# Side-chain substitutions in a minibinder against an ArnR1-like domain

The target is an ArnR1-like winged helix-turn-helix domain-containing protein from Archaeoglobus. Its site is largely helical, with nonpolar side chains set among charged ones. The binder is an 89-residue minibinder that meets it with two helices.

Target sequence: MRKSRMEIIFEILKNVEDGIGAKTRLMYASNLDWRNFSRYISFLEEEGFVVCSGDSYKLTEKGKLLLQKMREVAELFSSQAALKI

Starting binder: QSSELRELFMERLDEFRALLRELDRLIEEKKEIEEEEDGESEEEEEIIRIIERKIKFLIKILERYKDEIYELFDAIIDDFDRRQKARRR

Computed backbone of the complex, before any changes:
């Protein structure tokens, strides 16, 4: 099953939050090839969700907020939350 | 254009969060009624069924919000991709 682009971005942001900010390591952790990684990381940087300092990416305040909100959407649809209702 | 998409995307995320809070409130209300010592009356069973219907309806609303949120995000990325292709020409 192919991941949506929102899910791909969510995984990148989680990896950056976890301290995986070096470009090559982040690409590997996100299971992306270089071409796709370059597109998504450029999108994230242009939109102001991440910044690059030296060779390492970090979340901006805007990126932290986006990640928090995306996490809320993902958590609702876990099978266990739905089953309790 | 582009700012409208981002504003709508963020608005839908905020609305989603507000609806999640209402869902949590309904779930808590149901638990409180279920835990009462008199909790086997037919009146209480009817109230619980009403709350369960509200919860199911709210979940369907939240599913539609998720779908729209994902679509808006895709549109934002499509706009970015179009701008990147234009720069390569």
């Amino acid at each position: 099953m192919r991941k949506s682009r929102m899910e791909i971005i969510f995984e990148i942001l989680k990896n950056v939050e976890d301290g995986i900010g070096a470009k090559t390591r982040l690409m590997y952790a996100s299971n992306l090839d270089w071409r796709n990684f370059s597109r998504y990381i450029s999108f994230l940087e242009e939109e102001g969700f991440v910044v690059c300092s030296g060779d390492s990416y970090k979340l901006t305040e805007k990126g932290k907020l986006l990640l928090q909100k995306m996490r809320e959407v993902a958590e609702l649809f876990s099978s266990q939350a739905a089953l309790k209702i | 254009q582009s700012s409208e998409l981002r504003e709508l995307f963020m608005e839908r995320l905020d609305e989603f969060r507000a609806l999640l809070r209402e869902l949590d409130r309904l779930i808590e209300e149901k638990k409180e009624i279920e835990e009462e010592e008199d909790g086997e009356s037919e009146e209480e069973e009817e109230i619980i069924r009403i709350i369960e219907r509200k919860i199911k309806f709210l979940i369907k609303i939240l599913e539609r919000y998720k779908d729209e949120i994902y679509e808006l995000f895709d549109a934002i990325i499509d706009d970015f991709d179009r701008r990147q292709k234009a720069r390569r020409r």

All structures are computed, and every effect on binding is a judgement drawn from a predicted interface, not a measurement. Each design alters the incumbent, the best binder so far, and is compared with it. Substitution positions always refer to the binder.

## The nonpolar patches and their rims

The first design, F to I at position 16 and R to K at 87, comes out behind the starting binder in the prediction. In helix 1, the binder's F16 lies against target V73, L76 and F77, whereas the smaller isoleucine misses L76. That loss may outweigh the lysine's new salt bridge to target E46.

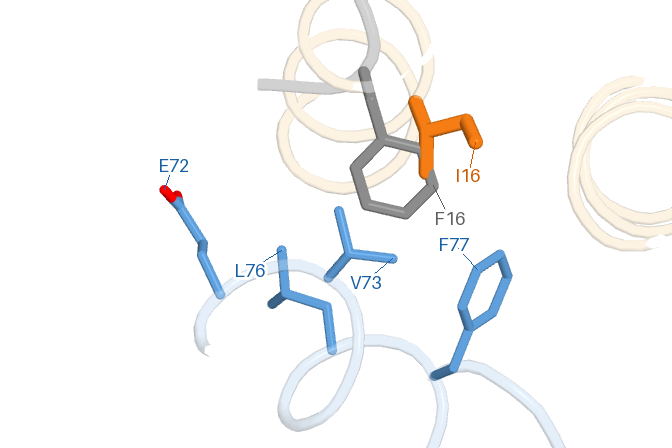
F to I at position 16 beside target V73, L76 and F77, with the old side chain gray, the new one orange and target residues blue. Each close-up shows one of several predicted models, with close polar atoms joined by dashes; the text follows the consensus of the predictions, so the two can differ.

Combining L to M at 13, I to V at 27, D to T at 78 and F to W at 80 leaves predicted binding essentially unchanged. Methionine extends to target M6, M70 and V73, while tryptophan adds target R39 and a hydrogen bond to E46. Possibly offsetting this, valine loses target I85, and threonine reduces a salt bridge with target R5 to a hydrogen bond.

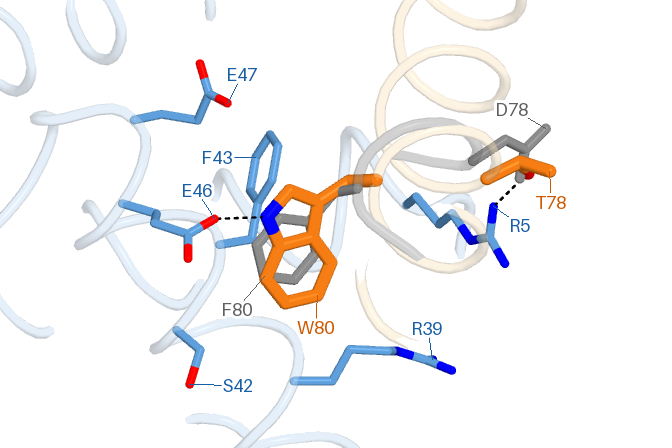
F to W at 80 and D to T at 78, with target R5, R39, F43 and E46.

With L to A at 13, I to L at 69, I to L at 77 and F to W at 80, the design ties in silico. Tryptophan again hydrogen-bonds to target E46, but L69 only grazes target M6. Positions 13 and 77 keep their partners.

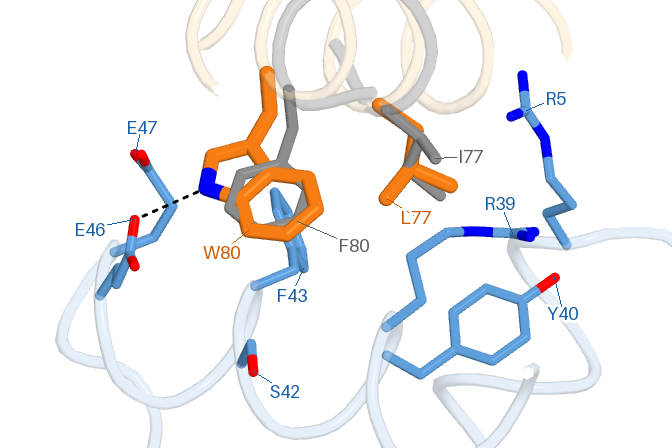
F to W at 80 and I to L at 77, with target R5, R39, F43 and E46.

Predicted binding is much weaker after L to I at 23, K to G at 30, I to L at 69 and R to Q at 87. Packing on target M6 loosens and marginal contacts vanish, which hardly explains so large a drop. Glycine may destabilize helix 1.

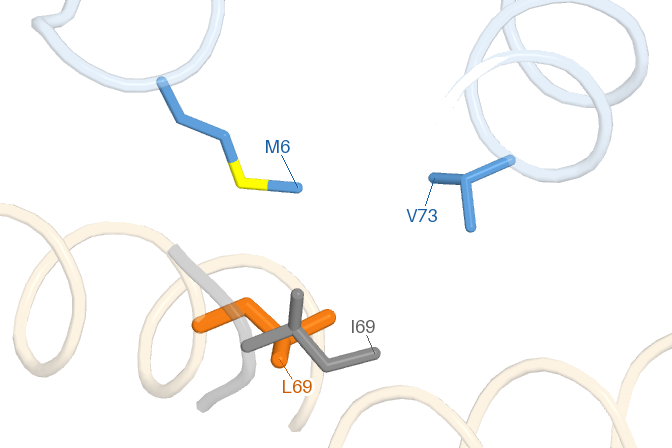
I to L at 69, with target M6 and V73.

A design carrying F to L at 16, K to H at 30, I to S at 55 and I to F at 69 falls far behind in the prediction. It cannot be placed reliably on the target, so its contacts are unknown. Smaller side chains at 16 and 55, which previously covered target F77 and I85 respectively, may contribute.

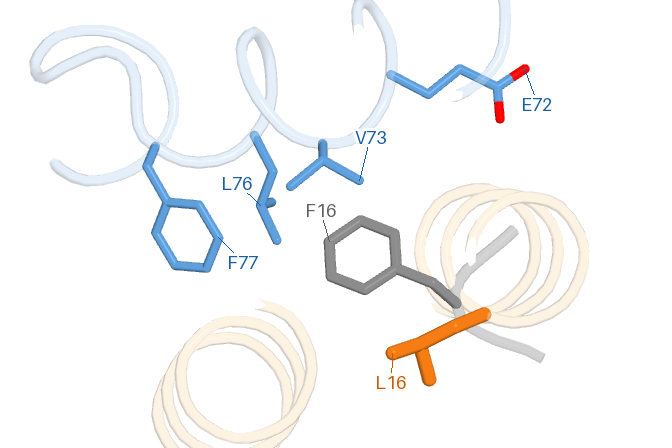
F to L at 16, overlaid on the earlier pose, with target V73, L76 and F77.

## The surfaces around target L66 and R5

The modelled interaction gets stronger with M to W at 10 and F to W at 80, and this design becomes the incumbent. Where methionine touches only target K69, the broad indole of W10 also covers F49, K62, L65 and L66. W80 again adds target R39 and the E46 hydrogen bond. Since earlier W80 designs only tie, W10 is the likelier contributor, though it is not tested alone.

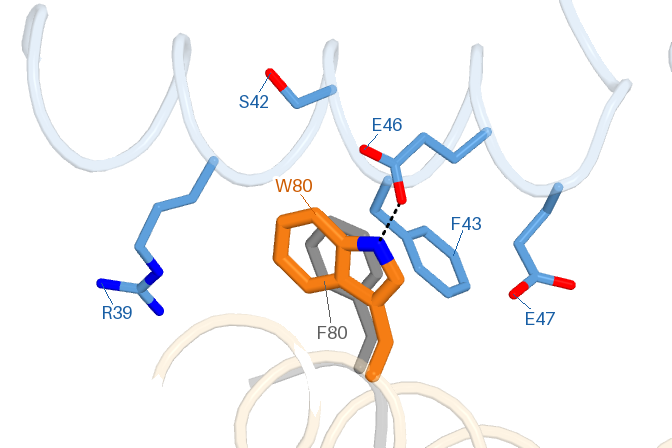
F to W at 80, with target R39, S42, F43 and E46.

Next, R to S at 17, I to Y at 59, Y to K at 70 and D to E at 81 together outperform the incumbent in silico and are carried forward. Serine gives up a salt bridge to target E72 but removes a positive charge near target K69, and hydrogen-bonds to both. Y59 reaches target L76, while K70 trades target M6, E7 and M70 for S4. The longer E81 forms salt bridges with target R5 and R39. Better charge matching is a plausible cause, but no substitution is isolated.

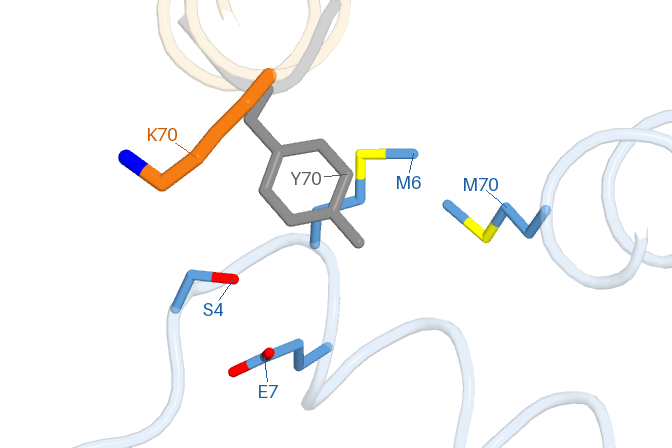
Y to K at 70, with target S4, M6, E7 and M70.

The combination of W to M at 10, K to I at 30, Y to D at 59 and I to L at 69 underperforms heavily in silico. Methionine abandons the target's F49, K62, L65 and L66 for K69, and aspartate swaps packing on target L76 for a hydrogen bond to Q80. Both changes suggest a cost to uncovering nonpolar surface.

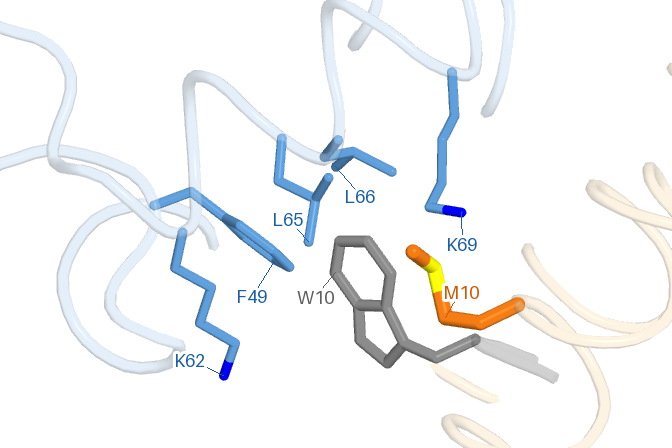
W to M at 10, with target F49, K62, L65, L66 and K69.

## The middle of the site and its flanks

With F to Y at 9, F to Q at 16, I to V at 77 and R to G at 87, the modelled interaction gets much weaker. Positions 9 and 77 keep their partners, but polar Q16 loses target L76 and F77. Glycine removes the salt bridge that the incumbent's R87 makes with target E46. Both losses probably matter.

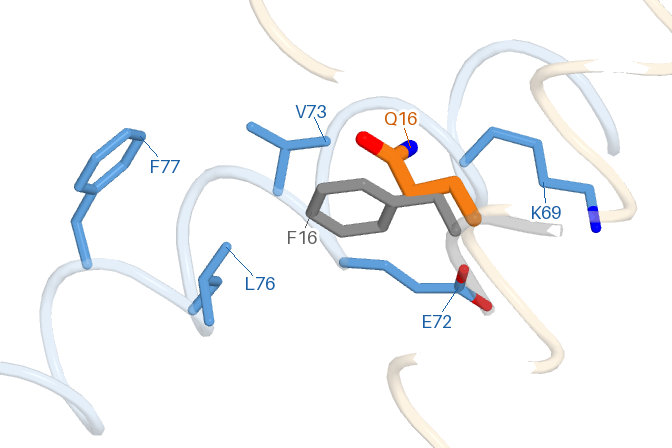
F to Q at 16, with target V73, L76 and F77.

Pairing F to L at 9 with F to Y at 73 makes little difference to predicted binding. Leucine no longer reaches target L66, and tyrosine loses F43 and L66 while retaining M6, I9 and M70. The contacts do not explain this tolerance.

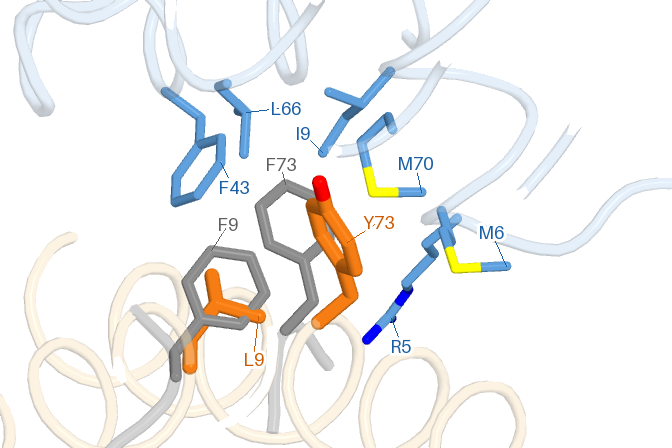
F to Y at 73 and F to L at 9, with target M6, I9, F43 and L66.

L to F at 23 plus I to L at 77 comes out level in the prediction. The larger ring settles against target L76 and I85, and leucine preserves packing on target R5 and F43. Extra contact at this edge apparently adds little.

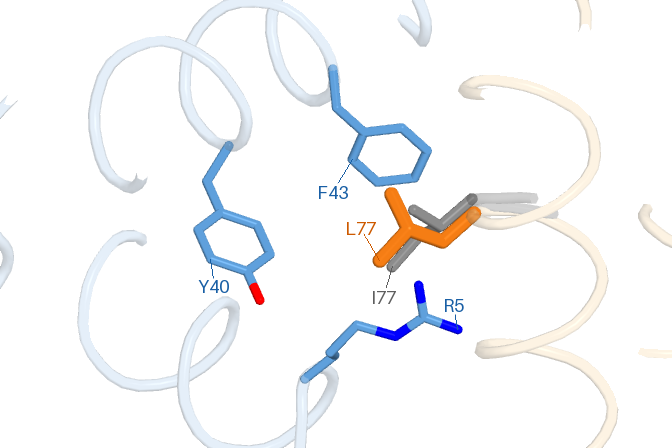
I to L at 77, with target R5, Y40 and F43.

The modelled interaction also holds steady with K to I at 70, F to M at 73, I to L at 77 and R to E at 83. Isoleucine contacts target M6 instead of S4, and flexible methionine keeps target M6, I9 and F43 but loses L66 and M70. Position 83's salt bridge to target E47 disappears, suggesting it is dispensable.

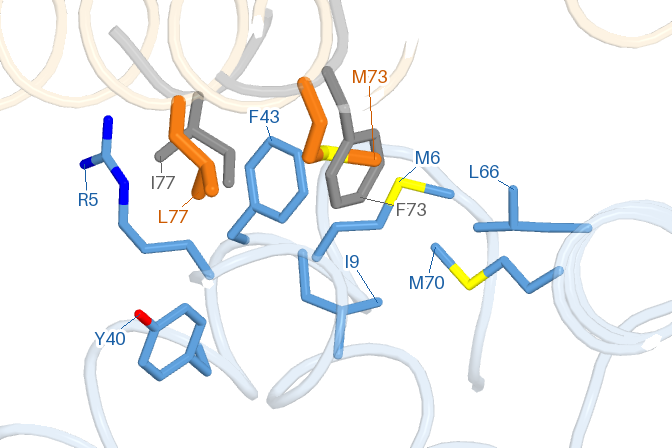
F to M at 73 and I to L at 77, with target R5, M6, I9 and F43.

Predicted binding is far weaker with F to Y at 9, L to G at 13, K to F at 70 and F to W at 73. Tryptophan keeps the old partners and adds target F49, and F70 reaches target M6, but G13 nearly loses target K69. A glycine-weakened helix or aromatic crowding could be responsible.

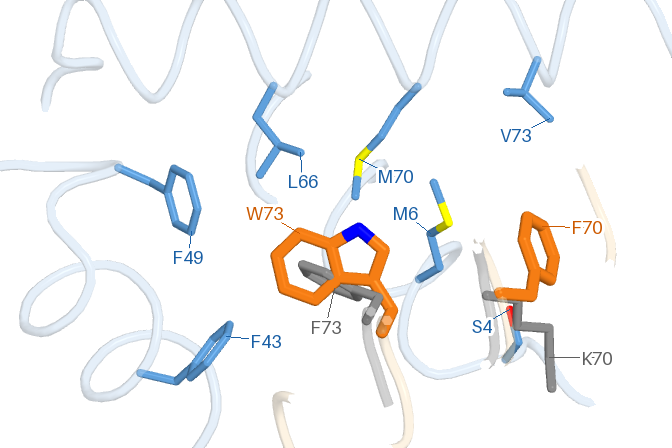
F to W at 73 and K to F at 70, with target M6, F43, F49 and M70.

## The acidic edge at target E46 and E47

R to Y at 6 with I to W at 69 comes out behind in the prediction. Tyrosine replaces a salt bridge to target E47 with packing and a neutral hydrogen bond. Tryptophan spreads from target M6 onto M70 and V73. The lost charge pair or the added bulk may be at fault.

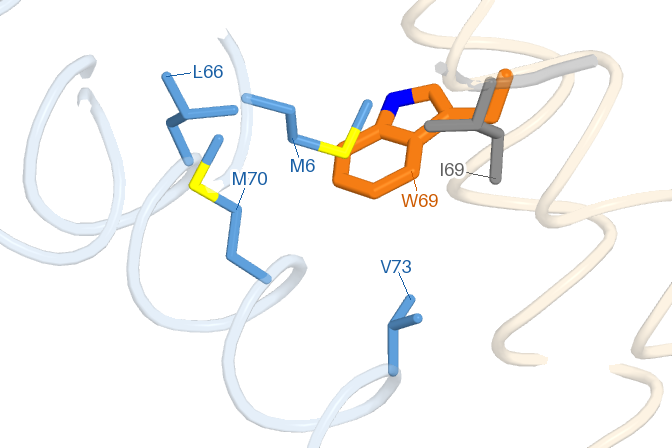
I to W at 69, with target M6, M70 and V73.

The design with L to Y at 62, I to L at 77, Q to E at 84 and R to Y at 87 underperforms badly in silico. Target E46 loses its salt bridge to R87 and gains a like-charged neighbor in E84, probably an unfavorable exchange. Y62 still touches target L76, but the binder's F16 and E63 lose target F77.

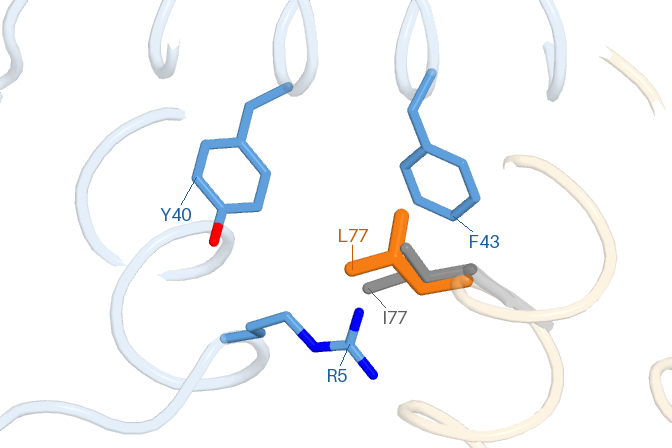
I to L at 77, with target R5, Y40 and F43.

Predicted binding is much weaker with F to Y at 73 and I to Y at 76. Y76 keeps target F43 and adds a hydrogen bond to E47, but Y73 loses target F43, L66 and M70, and the binder's D74 loses its salt bridge to target R5. Because Y73 appears in an earlier tie, suspicion falls on Y76 or the pairing.

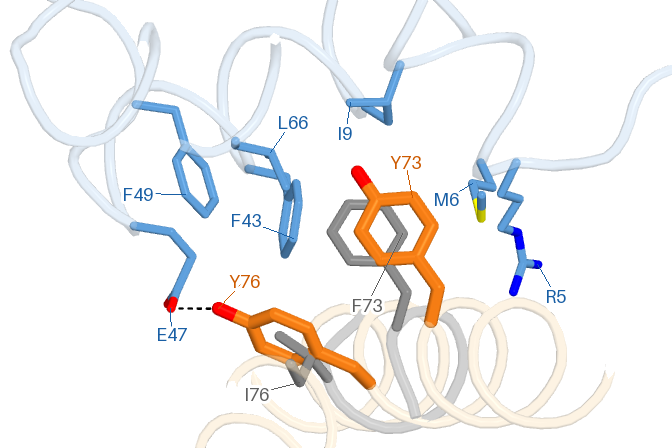
F to Y at 73 and I to Y at 76, with target R5, M6, F43 and E47.

## What the target wants from a binder

The best design carries W10, S17, Y59, K70, W80 and E81. It comes out far ahead of the starting binder in the prediction, with a confidently modelled interface.

Final binder: QSSELRELFWERLDEFSALLRELDRLIEEKKEIEEEEDGESEEEEEIIRIIERKIKFLYKILERYKDEIKELFDAIIDDWERRQKARRR

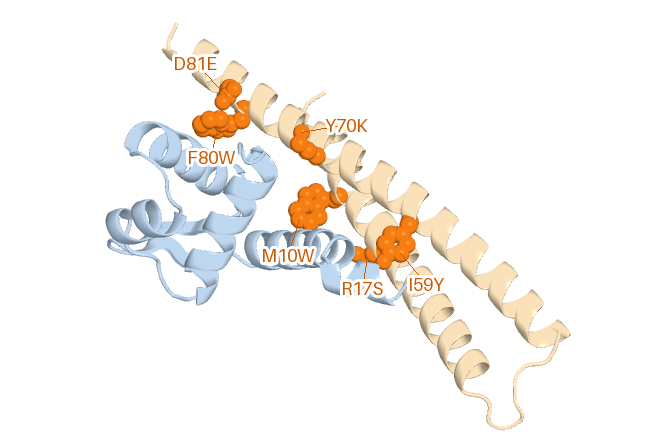
The final complex, with the target pale blue, the binder pale orange and side chains that differ from the start as orange spheres.

The predictions favor aromatic cover of the target's nonpolar patches: binder W10 over F49, L65 and L66, binder F16 over V73, L76 and F77, and binder W80 over F43 with a hydrogen bond to E46. Position 73, facing target M6 and I9, suits phenylalanine and can accept methionine, while 77 accepts isoleucine or leucine.

Around these patches they favor complementary charge: binder D74, D78 and E81 toward target R5, binder R6 and R87 toward target E47 and E46, and a small polar residue at 17 between target K69 and E72.

Although the substitutions are tested only in combination, the predictions argue against shrinking positions 10 or 16, placing glycine within the helices, putting large rings at 69 or 76, and bringing negative charge near target E46.